# Reading an antibody interface on phosphoribosyl-AMP cyclohydrolase

Let us begin with the surface our antibody covers: a helix, the turn that follows it, and a neighbouring patch of strands and loop. It belongs to phosphoribosyl-AMP cyclohydrolase from *Lacticaseibacillus paracasei*.

Here is the target: MITLDWEKANGLITTVVQDATTKQVLMVAYMNQESLAKTMATGETWFWSRSRKTLWHKGATSGNIQMVKTIAVDCDADTLLVTVDPAGPACHTGHISCFYRHYPEGKDLT

And here is the starting antibody Fv: VH: QVQLVQSGAEVKKPGASVKVSCKAFGYTSDIPAIHWVRQAPGQGLEWVGWIIPALGYTNYAQKFQGRVTMTRDTSISTAYMELSRLRSDDTAVYYCARPSVKTPGMAIWGQGTMVTVSS VL: DIQMTQSPSSVSASVGDRVTIACRASESIGKTLNWYQQRPGKAPQLLIYAASKLASGVPSRFSGSGSGTDFTLTINSLQPEDFATYYCQQPYGRYDTFGGGTKLEIK

Here is the predicted structure of the unmutated complex.
Amino acid sequence: MITLDWEKANGLITTVVQDATTKQVLMVAYMNQESLAKTMATGETWFWSRSRKTLWHKGATSGNIQMVKTIAVDCDADTLLVTVDPAGPACHTGHISCFYRHYPEGKDLT
Amino acid sequence: QVQLVQSGAEVKKPGASVKVSCKAFGYTSDIPAIHWVRQAPGQGLEWVGWIIPALGYTNYAQKFQGRVTMTRDTSISTAYMELSRLRSDDTAVYYCARPSVKTPGMAIWGQGTMVTVSS
Amino acid sequence: DIQMTQSPSSVSASVGDRVTIACRASESIGKTLNWYQQRPGKAPQLLIYAASKLASGVPSRFSGSGSGTDFTLTINSLQPEDFATYYCQQPYGRYDTFGGGTKLEIK
């Protein structure tokens, strides 16, 4: 059993969300123990919103849920890679991925 | 496909405990929670809680706090629900359920275990 | 706890009818709402998840809608096998809860 390093993560594990088929990185968010447990209990991604200080069910409003396929942990156990089957765009802007702008110019990557 | 098979019917006296098992069969590469849901005769569904077998994490409905214990044995792909200090109103069918690979929510259900509490 | 209120508690209908069943949450849950069918003597079966998405193998005569607090399950052109009890369930809150159920009976 791998134990996540919650102490190093200060109670919030960085979570990378990847399309299970295309392998595209869709978004990055954070999970605490409760949101990780909800993710596993429902089979859909749940995150912890740092700004709202509450659980966040991805796609609860839009219907663009992310069905969980696998969960992987990084080598020092402070980051998760969650592969998903997305029901729609991961980004609230309508983009498939939240990573759609070039840094630092801000132009869309297209 | 994944199937959930539960232990057989139980008859218990008030004050006793019951432990129901839920064994998973079939291929599974995921690590989902196992939910427990009960249904008293002629009544609706009532959520008891869940366990995440890979982690041992549990979440119990407030009504059952202090009386229910959910455990697992991952070596035999089995989850357990133990309910203590039984009362006659604990008489119900107890189901286990889980998400599937294709479908979230309680997509896969066990056949149910009748627990009868009578003096 | 988030309370789920179903209405009606029972409904009588004929084969071929259209039936609508309502479910109301005590607080907003977005689209985090599932529907289950339970035939007499059987375990429940998932019909709909995320308020409107059909589970695998569910006939297209079933549909779900709603967001926030008000949700509906609609069954178009009822078939004999649809006479069952229907439950909504929210996995949004810390604790899951079911509605009280709606029994669909043959007229």

Heavy-chain residues carry the prefix H:, light-chain residues L:, and target residues none. Numbering runs sequentially along each chain.

The heavy chain covers the helix at A37, M40, A41 and T42, and its CDR-H3 loop continues over G43 and E44. The light chain meets K38, W46, H57 and the stretch from A60 to I65.

All structures and outcomes here are computed rather than measured, with each change judged by how a model rates the predicted interface. We compare every variant with the best design so far, which we call the template.

## 1. H:I52V/L:G30Y/L:Y92Q

With these replacements, predicted binding is far stronger, and the variant becomes our template. In CDR-L1, tyrosine lies against A60, which glycine hardly reaches. In CDR-L3, glutamine keeps the contact with W46 and adds a hydrogen bond to H57. The smaller H:V52 still covers A37 and M40. Extra packing and a polar partner for histidine are plausible contributors, but we cannot divide the credit.

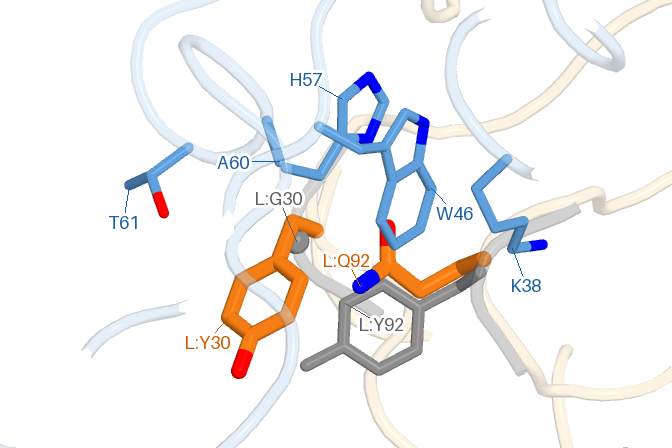
L:Y92Q and L:G30Y near W46, H57 and A60, with old side chains gray, new ones orange and target residues blue. Dashes in these pictures mark polar contacts in a single prediction; the text follows the consensus of the predictions, so the two can differ.

## 2. L:Y30T/L:K31V/L:T32L

The modelled interface deteriorates sharply when we rewrite this stretch of CDR-L1. The backbone hydrogen bond from L:31 to A60 survives, but leucine has no hydroxyl to continue the bond from L:T32 to H57. Nearby, L:Q92 lets go of H57 and W46, and L:K53 loses its bond to G63. We may be disrupting a connected polar network.

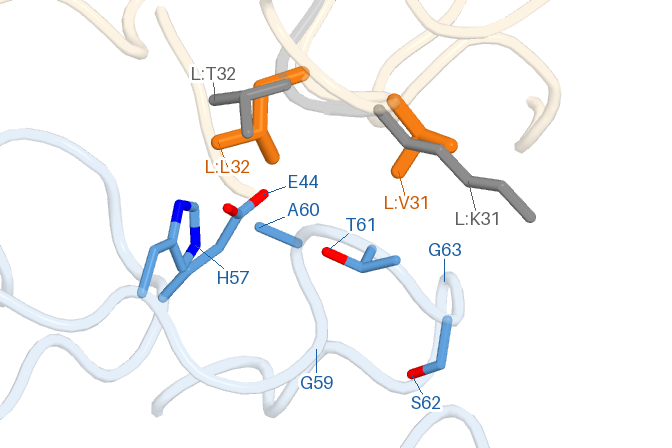
L:K31V and L:T32L beside H57 and the target stretch from G59 to G63.

## 3. H:A54W/L:Y49D/L:G93Q

This combination is predicted to be severely damaging. The model cannot place the antibody reliably, so we have only the old contacts to reason from. Tryptophan adds bulk near M1 and M40, aspartate puts a charge where tyrosine covers hydrophobic I65 and M67, and glutamine replaces a flexible glycine whose backbone bonds to K38. Any of these could be responsible.

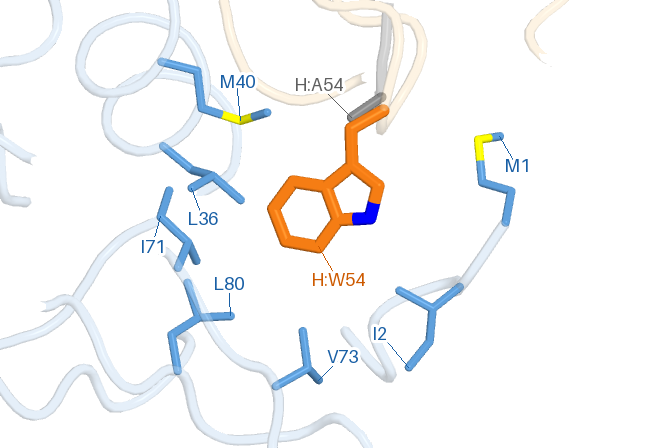
H:A54W with target residues including M1, L36, M40 and I71.

## 4. L:K53Y/L:R94K

Here the modelled interface improves slightly, and we carry both replacements forward. In CDR-L2, tyrosine preserves the hydrogen bond to the G63 backbone and rests against A87, whereas lysine rests against I65. L:K94 only grazes K38, and the arginine before it has no lasting contact. The tyrosine looks the likelier contributor, although it is not tested alone.

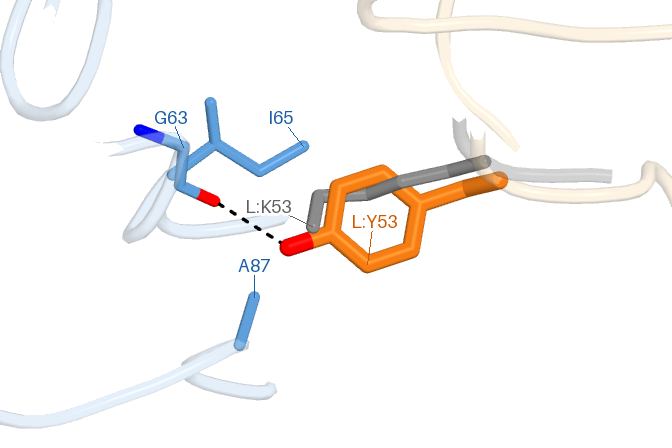
L:K53Y among G63, I65 and A87.

## 5. H:A107D/L:Y30G

Predicted binding is essentially unchanged, so the template stays. Neither alanine nor aspartate at H:107 holds a contact with the target. Glycine at L:30 gives up most of the packing against A60 and T61 at no evident cost, which cautions us against crediting that tyrosine for the first variant's gain.

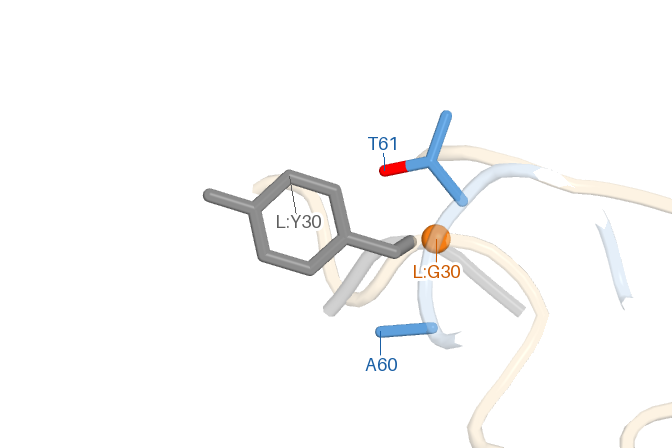
L:Y30G next to A60 and T61.

## 6. H:P32F/H:V52I/H:G105R

The model finds this variant about as likely to bind as the template, which we keep. Phenylalanine reaches G43 and V68, isoleucine covers the same residues as valine, and arginine adds a salt bridge to E44 while retaining the backbone bond to T42. Meanwhile, H:L55 and H:Y57 lose contacts along the helix. Gains and losses may cancel.

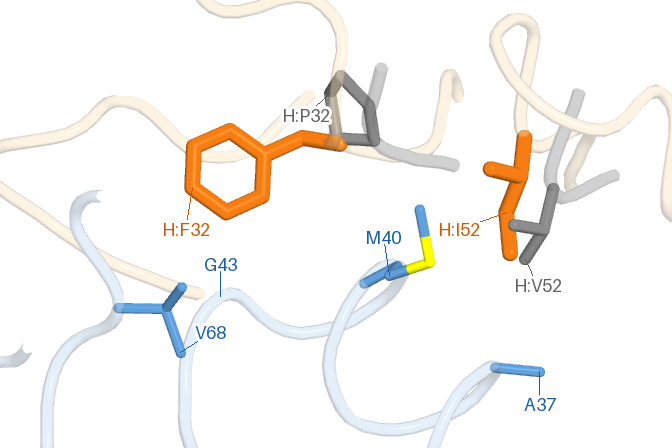
H:V52I and H:P32F with A37, M40, G43 and V68.

## 7. L:Y30S

On its own, this replacement is predicted to be tolerated, with no gain to carry forward. Serine still touches A60 and exchanges packing against T61 for a hydrogen bond. Apparently this part of the target loop does not require an aromatic partner.

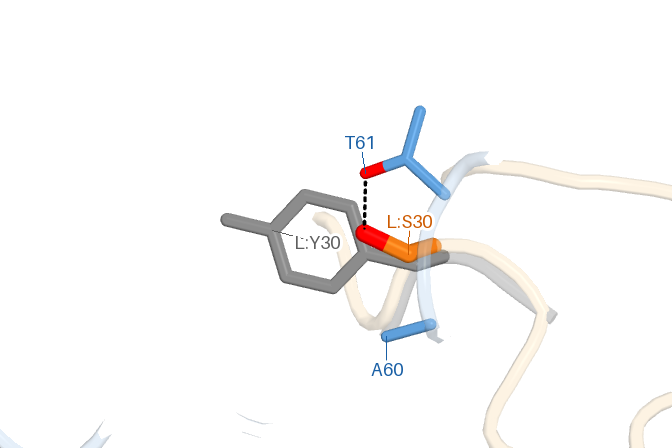
L:Y30S alongside A60 and T61.

## 8. H:Y57E/L:Y30E/L:Q92K

Together, these replacements are predicted to weaken binding. In CDR-H2, H:Y57 lies across Q33, E34 and A37, while glutamate scarcely reaches Q33 and may be repelled by E34. L:E30 hydrogen-bonds to T61. L:K92 loses the bond to H57, but touches W46 and bonds to K38 through its backbone. With the light chain finding substitutes, suspicion falls on the missing heavy-chain ring.

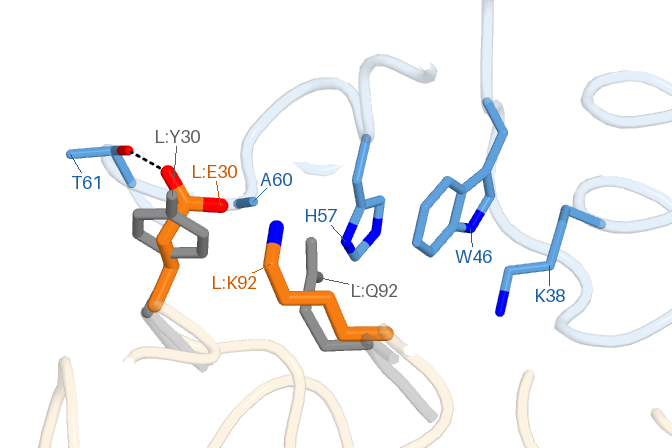
L:Q92K and L:Y30E near K38, W46, H57, A60 and T61.

## 9. H:H35M/H:A54F/L:G93Q

By the model, this variant is much less likely to bind. Methionine cannot reproduce the hydrogen bond from H:H35 to the A41 backbone. Phenylalanine settles against M1, and L:Q93 keeps the backbone bond to K38. The lost histidine bond is a tempting explanation, but variant 3 also combines a bulky H:54 with L:G93Q, so those remain suspects.

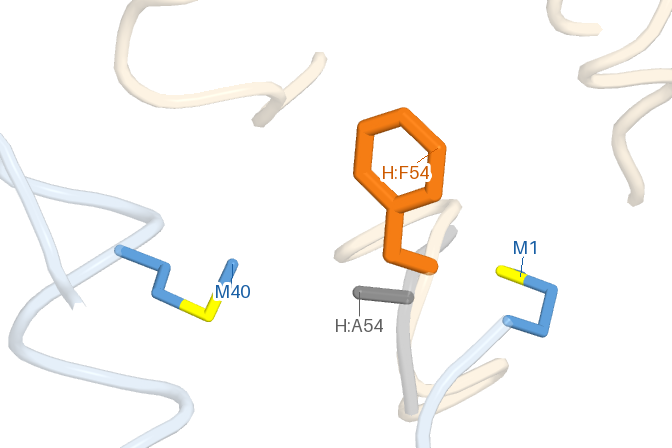
H:A54F beside M1 and M40.

## 10. H:P32F

This replacement is predicted to strengthen binding slightly, and it joins the template. Proline in CDR-H1 only brushes M40, whereas phenylalanine extends to G43 and V68. Glycine leaves its backbone accessible and valine offers a hydrophobic surface, which probably suits a flat ring. Elsewhere, H:I31 gains contact with T70, and H:Y57 trades packing against E34 and A37 for a hydrogen bond to Q33. The accompanying replacements in variant 6 may mask this small benefit.

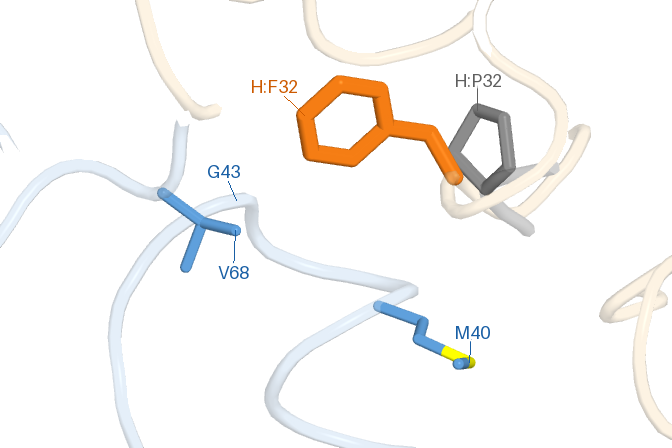
H:P32F with M40, G43 and V68.

## 11. H:A33W/H:P99Y

Predicted binding is far weaker. In the template, H:A33 sits against A41 with its backbone bonded to that of M40, and H:P99 rests on T42 and G43. The variant has no dependable modelled arrangement, so its contacts are unknown. We can infer that large aromatics lack room where the antibody approaches the end of the helix so closely.

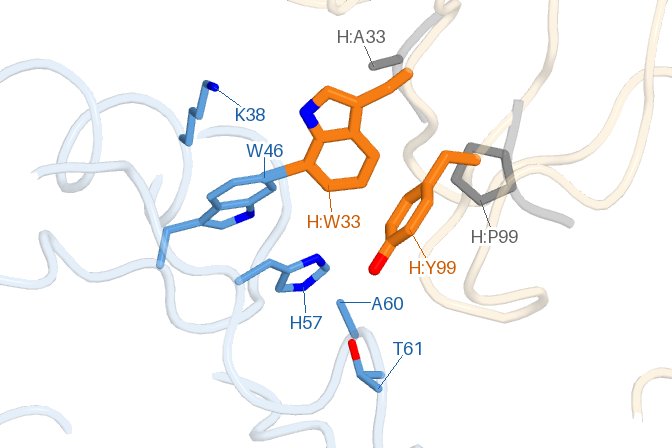
H:A33W and H:P99Y, with the old binder overlaid on the new pose, near K38, W46, H57 and A60.

## 12. H:Y57G/L:K31H/L:Y53V

The modelled interface deteriorates with this set. Glycine at H:57 abandons Q33. Valine at L:53 gives up the hydrogen bond to G63 along with the packing against G63, I65 and A87, presumably because it is short and nonpolar. Histidine at L:31 adds bonds to the backbone of A60 and T61, but these evidently do not compensate.

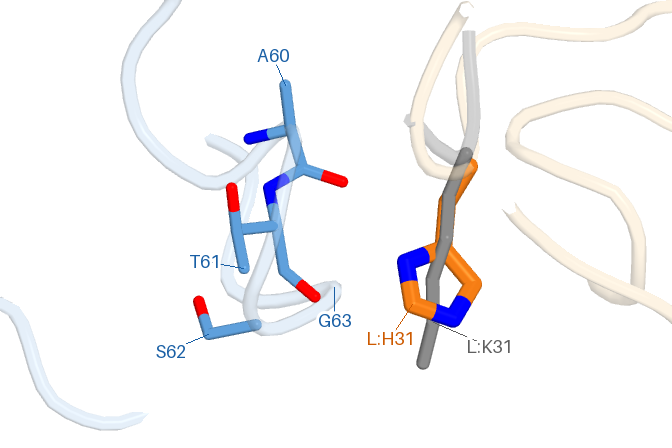
L:K31H along the target loop from A60 to G63.

## 13. H:Y57Q/L:A50W

This pair is predicted to be damaging. Glutamine touches Q33 and A37 but lacks the tyrosine's hydrogen bond. In CDR-L2, alanine meets only I65, while tryptophan also spreads over H57, G59, A60 and G63. Across the interface, however, H:F32 leaves V68, and H:P99 leaves T42 and G43. Added bulk under one chain may lift the other away.

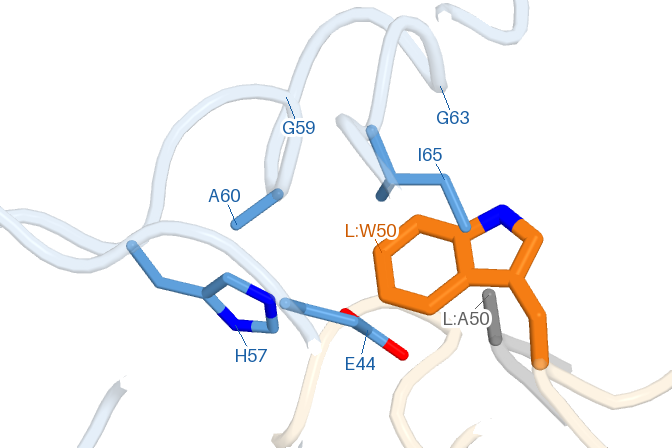
L:A50W amid H57, G59, A60, G63 and I65.

## 14. H:A33G/L:Q92Y

Predicted binding holds steady, and we retain the template. Glycine loses alanine's contact with A41 but preserves the backbone bond to M40, consistent with smallness being what matters at H:33. Tyrosine at L:92 exchanges the bond to H57 for packing against W46 and a backbone bond to K38, apparently an even trade.

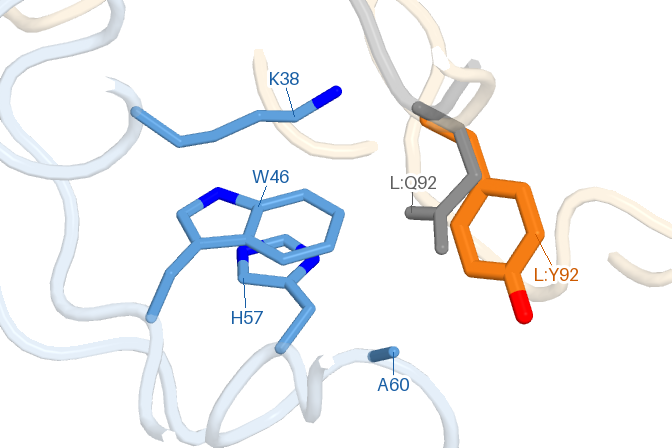
L:Q92Y near K38, W46, H57 and A60.

## 15. H:A33L/H:P99Q/L:Y49R

These replacements make the antibody far less likely to bind, according to the model. No trustworthy pose emerges to show us new contacts. As in variant 11, we enlarge residues that sit close against the stretch from M40 to G43, so crowding is plausible. As in variant 3, we also put a charge opposite I65 and M67.

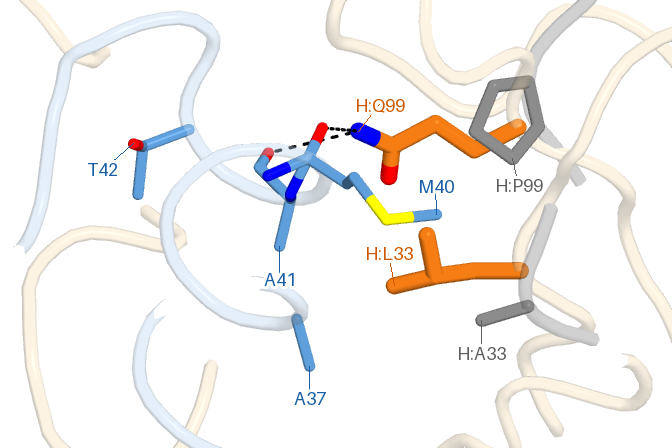
H:P99Q and H:A33L, with the old binder superimposed on the new pose, beside A37, M40, A41 and T42.

## 16. H:P104I/L:Y49I/L:Y53H

Predicted binding is weaker here. Isoleucine at H:104 keeps proline's contacts with G43, E44 and M67, although H:P99 loses its own. At framework position L:49, isoleucine hardly reaches I65 and M67, suggesting that hydrophobic character needs sufficient length to go with it. Histidine at L:53 touches only G63, without the hydrogen bond.

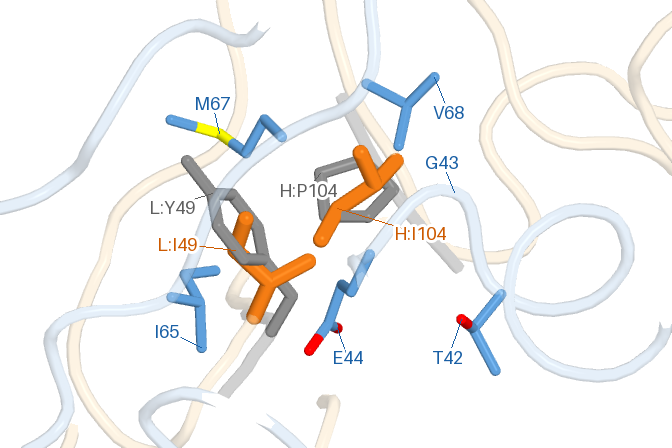
H:P104I and L:Y49I facing G43, E44, I65 and M67.

## 17. H:P104S/L:Q92R

The modelled interface neither improves nor deteriorates appreciably, so the template stands. Serine in CDR-H3 gives up G43 and M67 but hydrogen-bonds to E44, perhaps repaying the lost packing. Arginine at L:92 bonds to K38 through its backbone. Notice that both L:92 and L:T32 lose their bonds to H57, so those losses alone are unlikely to explain variant 2.

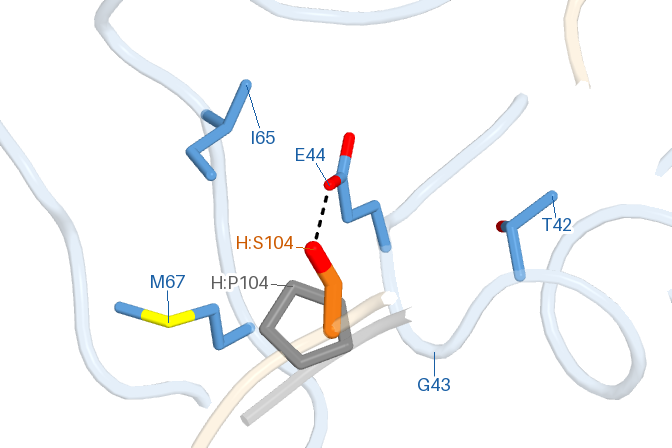
H:P104S near G43, E44 and M67.

## 18. L:Y53H/L:Q92K

This pair is predicted to be tolerated, without displacing the template. Lysine trades the bond to H57 for contact with W46. Histidine loses A87, but this time retains I65 and the hydrogen bond to G63. The contrast with variant 16 suggests that the trouble there comes from the other replacements, or from their combination with histidine.

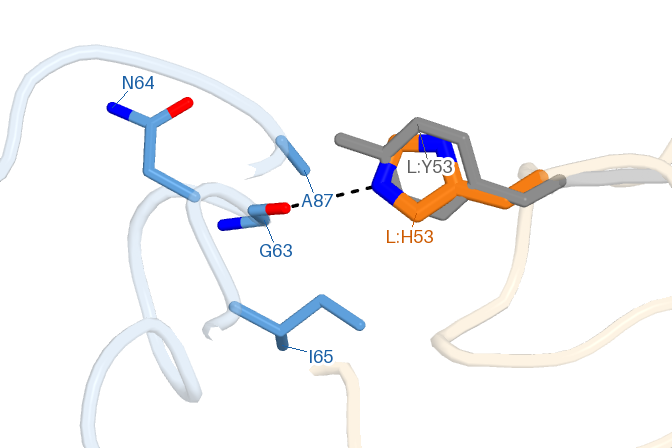
L:Y53H with G63, N64, I65 and A87.

## What this target wants from a binder

Our best design is variant 10, with predicted binding far stronger than at the start. It carries H:P32F/H:I52V/L:G30Y/L:K53Y/L:Y92Q/L:R94K.

Here is its sequence: VH: QVQLVQSGAEVKKPGASVKVSCKAFGYTSDIFAIHWVRQAPGQGLEWVGWIVPALGYTNYAQKFQGRVTMTRDTSISTAYMELSRLRSDDTAVYYCARPSVKTPGMAIWGQGTMVTVSS VL: DIQMTQSPSSVSASVGDRVTIACRASESIYKTLNWYQQRPGKAPQLLIYAASYLASGVPSRFSGSGSGTDFTLTINSLQPEDFATYYCQQPQGKYDTFGGGTKLEIK

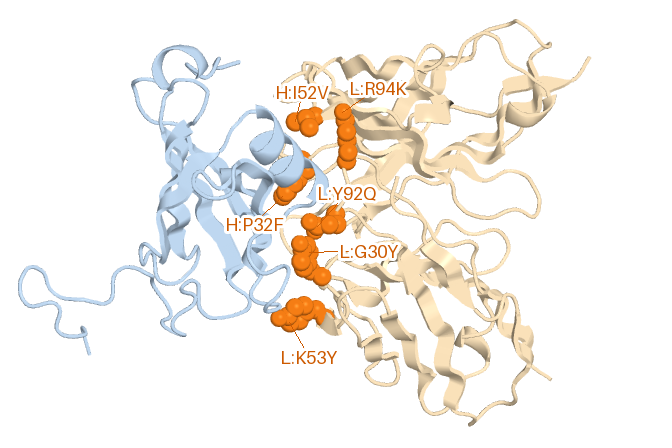
The whole final complex, with the target pale blue, the binder pale orange and side chains that differ from the start as orange spheres.

Along the helix, the predictions favor a close fit. H:A33, H:H35 and H:G105 hydrogen-bond to the target backbone from M40 to T42, while hydrophobic H:W50, H:V52 and H:L55 cover the helix face. They favor alanine or glycine at H:33, histidine at H:35 and proline at H:99. Phenylalanine at H:32 gives a slight benefit, the only one we can assign to a single replacement. Tyrosine at H:57 also seems worth keeping, although its contact with Q33 is dispensable.

On the light chain, the predictions favor tyrosine at L:49 over I65 and M67, a small L:50, and a side chain at L:53 that can bond to the G63 backbone. They also favor leaving L:K31 and L:T32 against A60 and H57, and L:G93 against K38. There is more freedom at L:30, which accepts tyrosine, serine or glycine, and at L:92, which accepts glutamine, tyrosine, arginine or lysine.

The predictions disfavor variants with bulk at H:33, H:54, H:99 or L:50, or with charge at L:49. Those warnings come from combined replacements, so the blame at each position remains an inference. The broader lesson is that added contacts seem to help only when the close fit around the helix survives.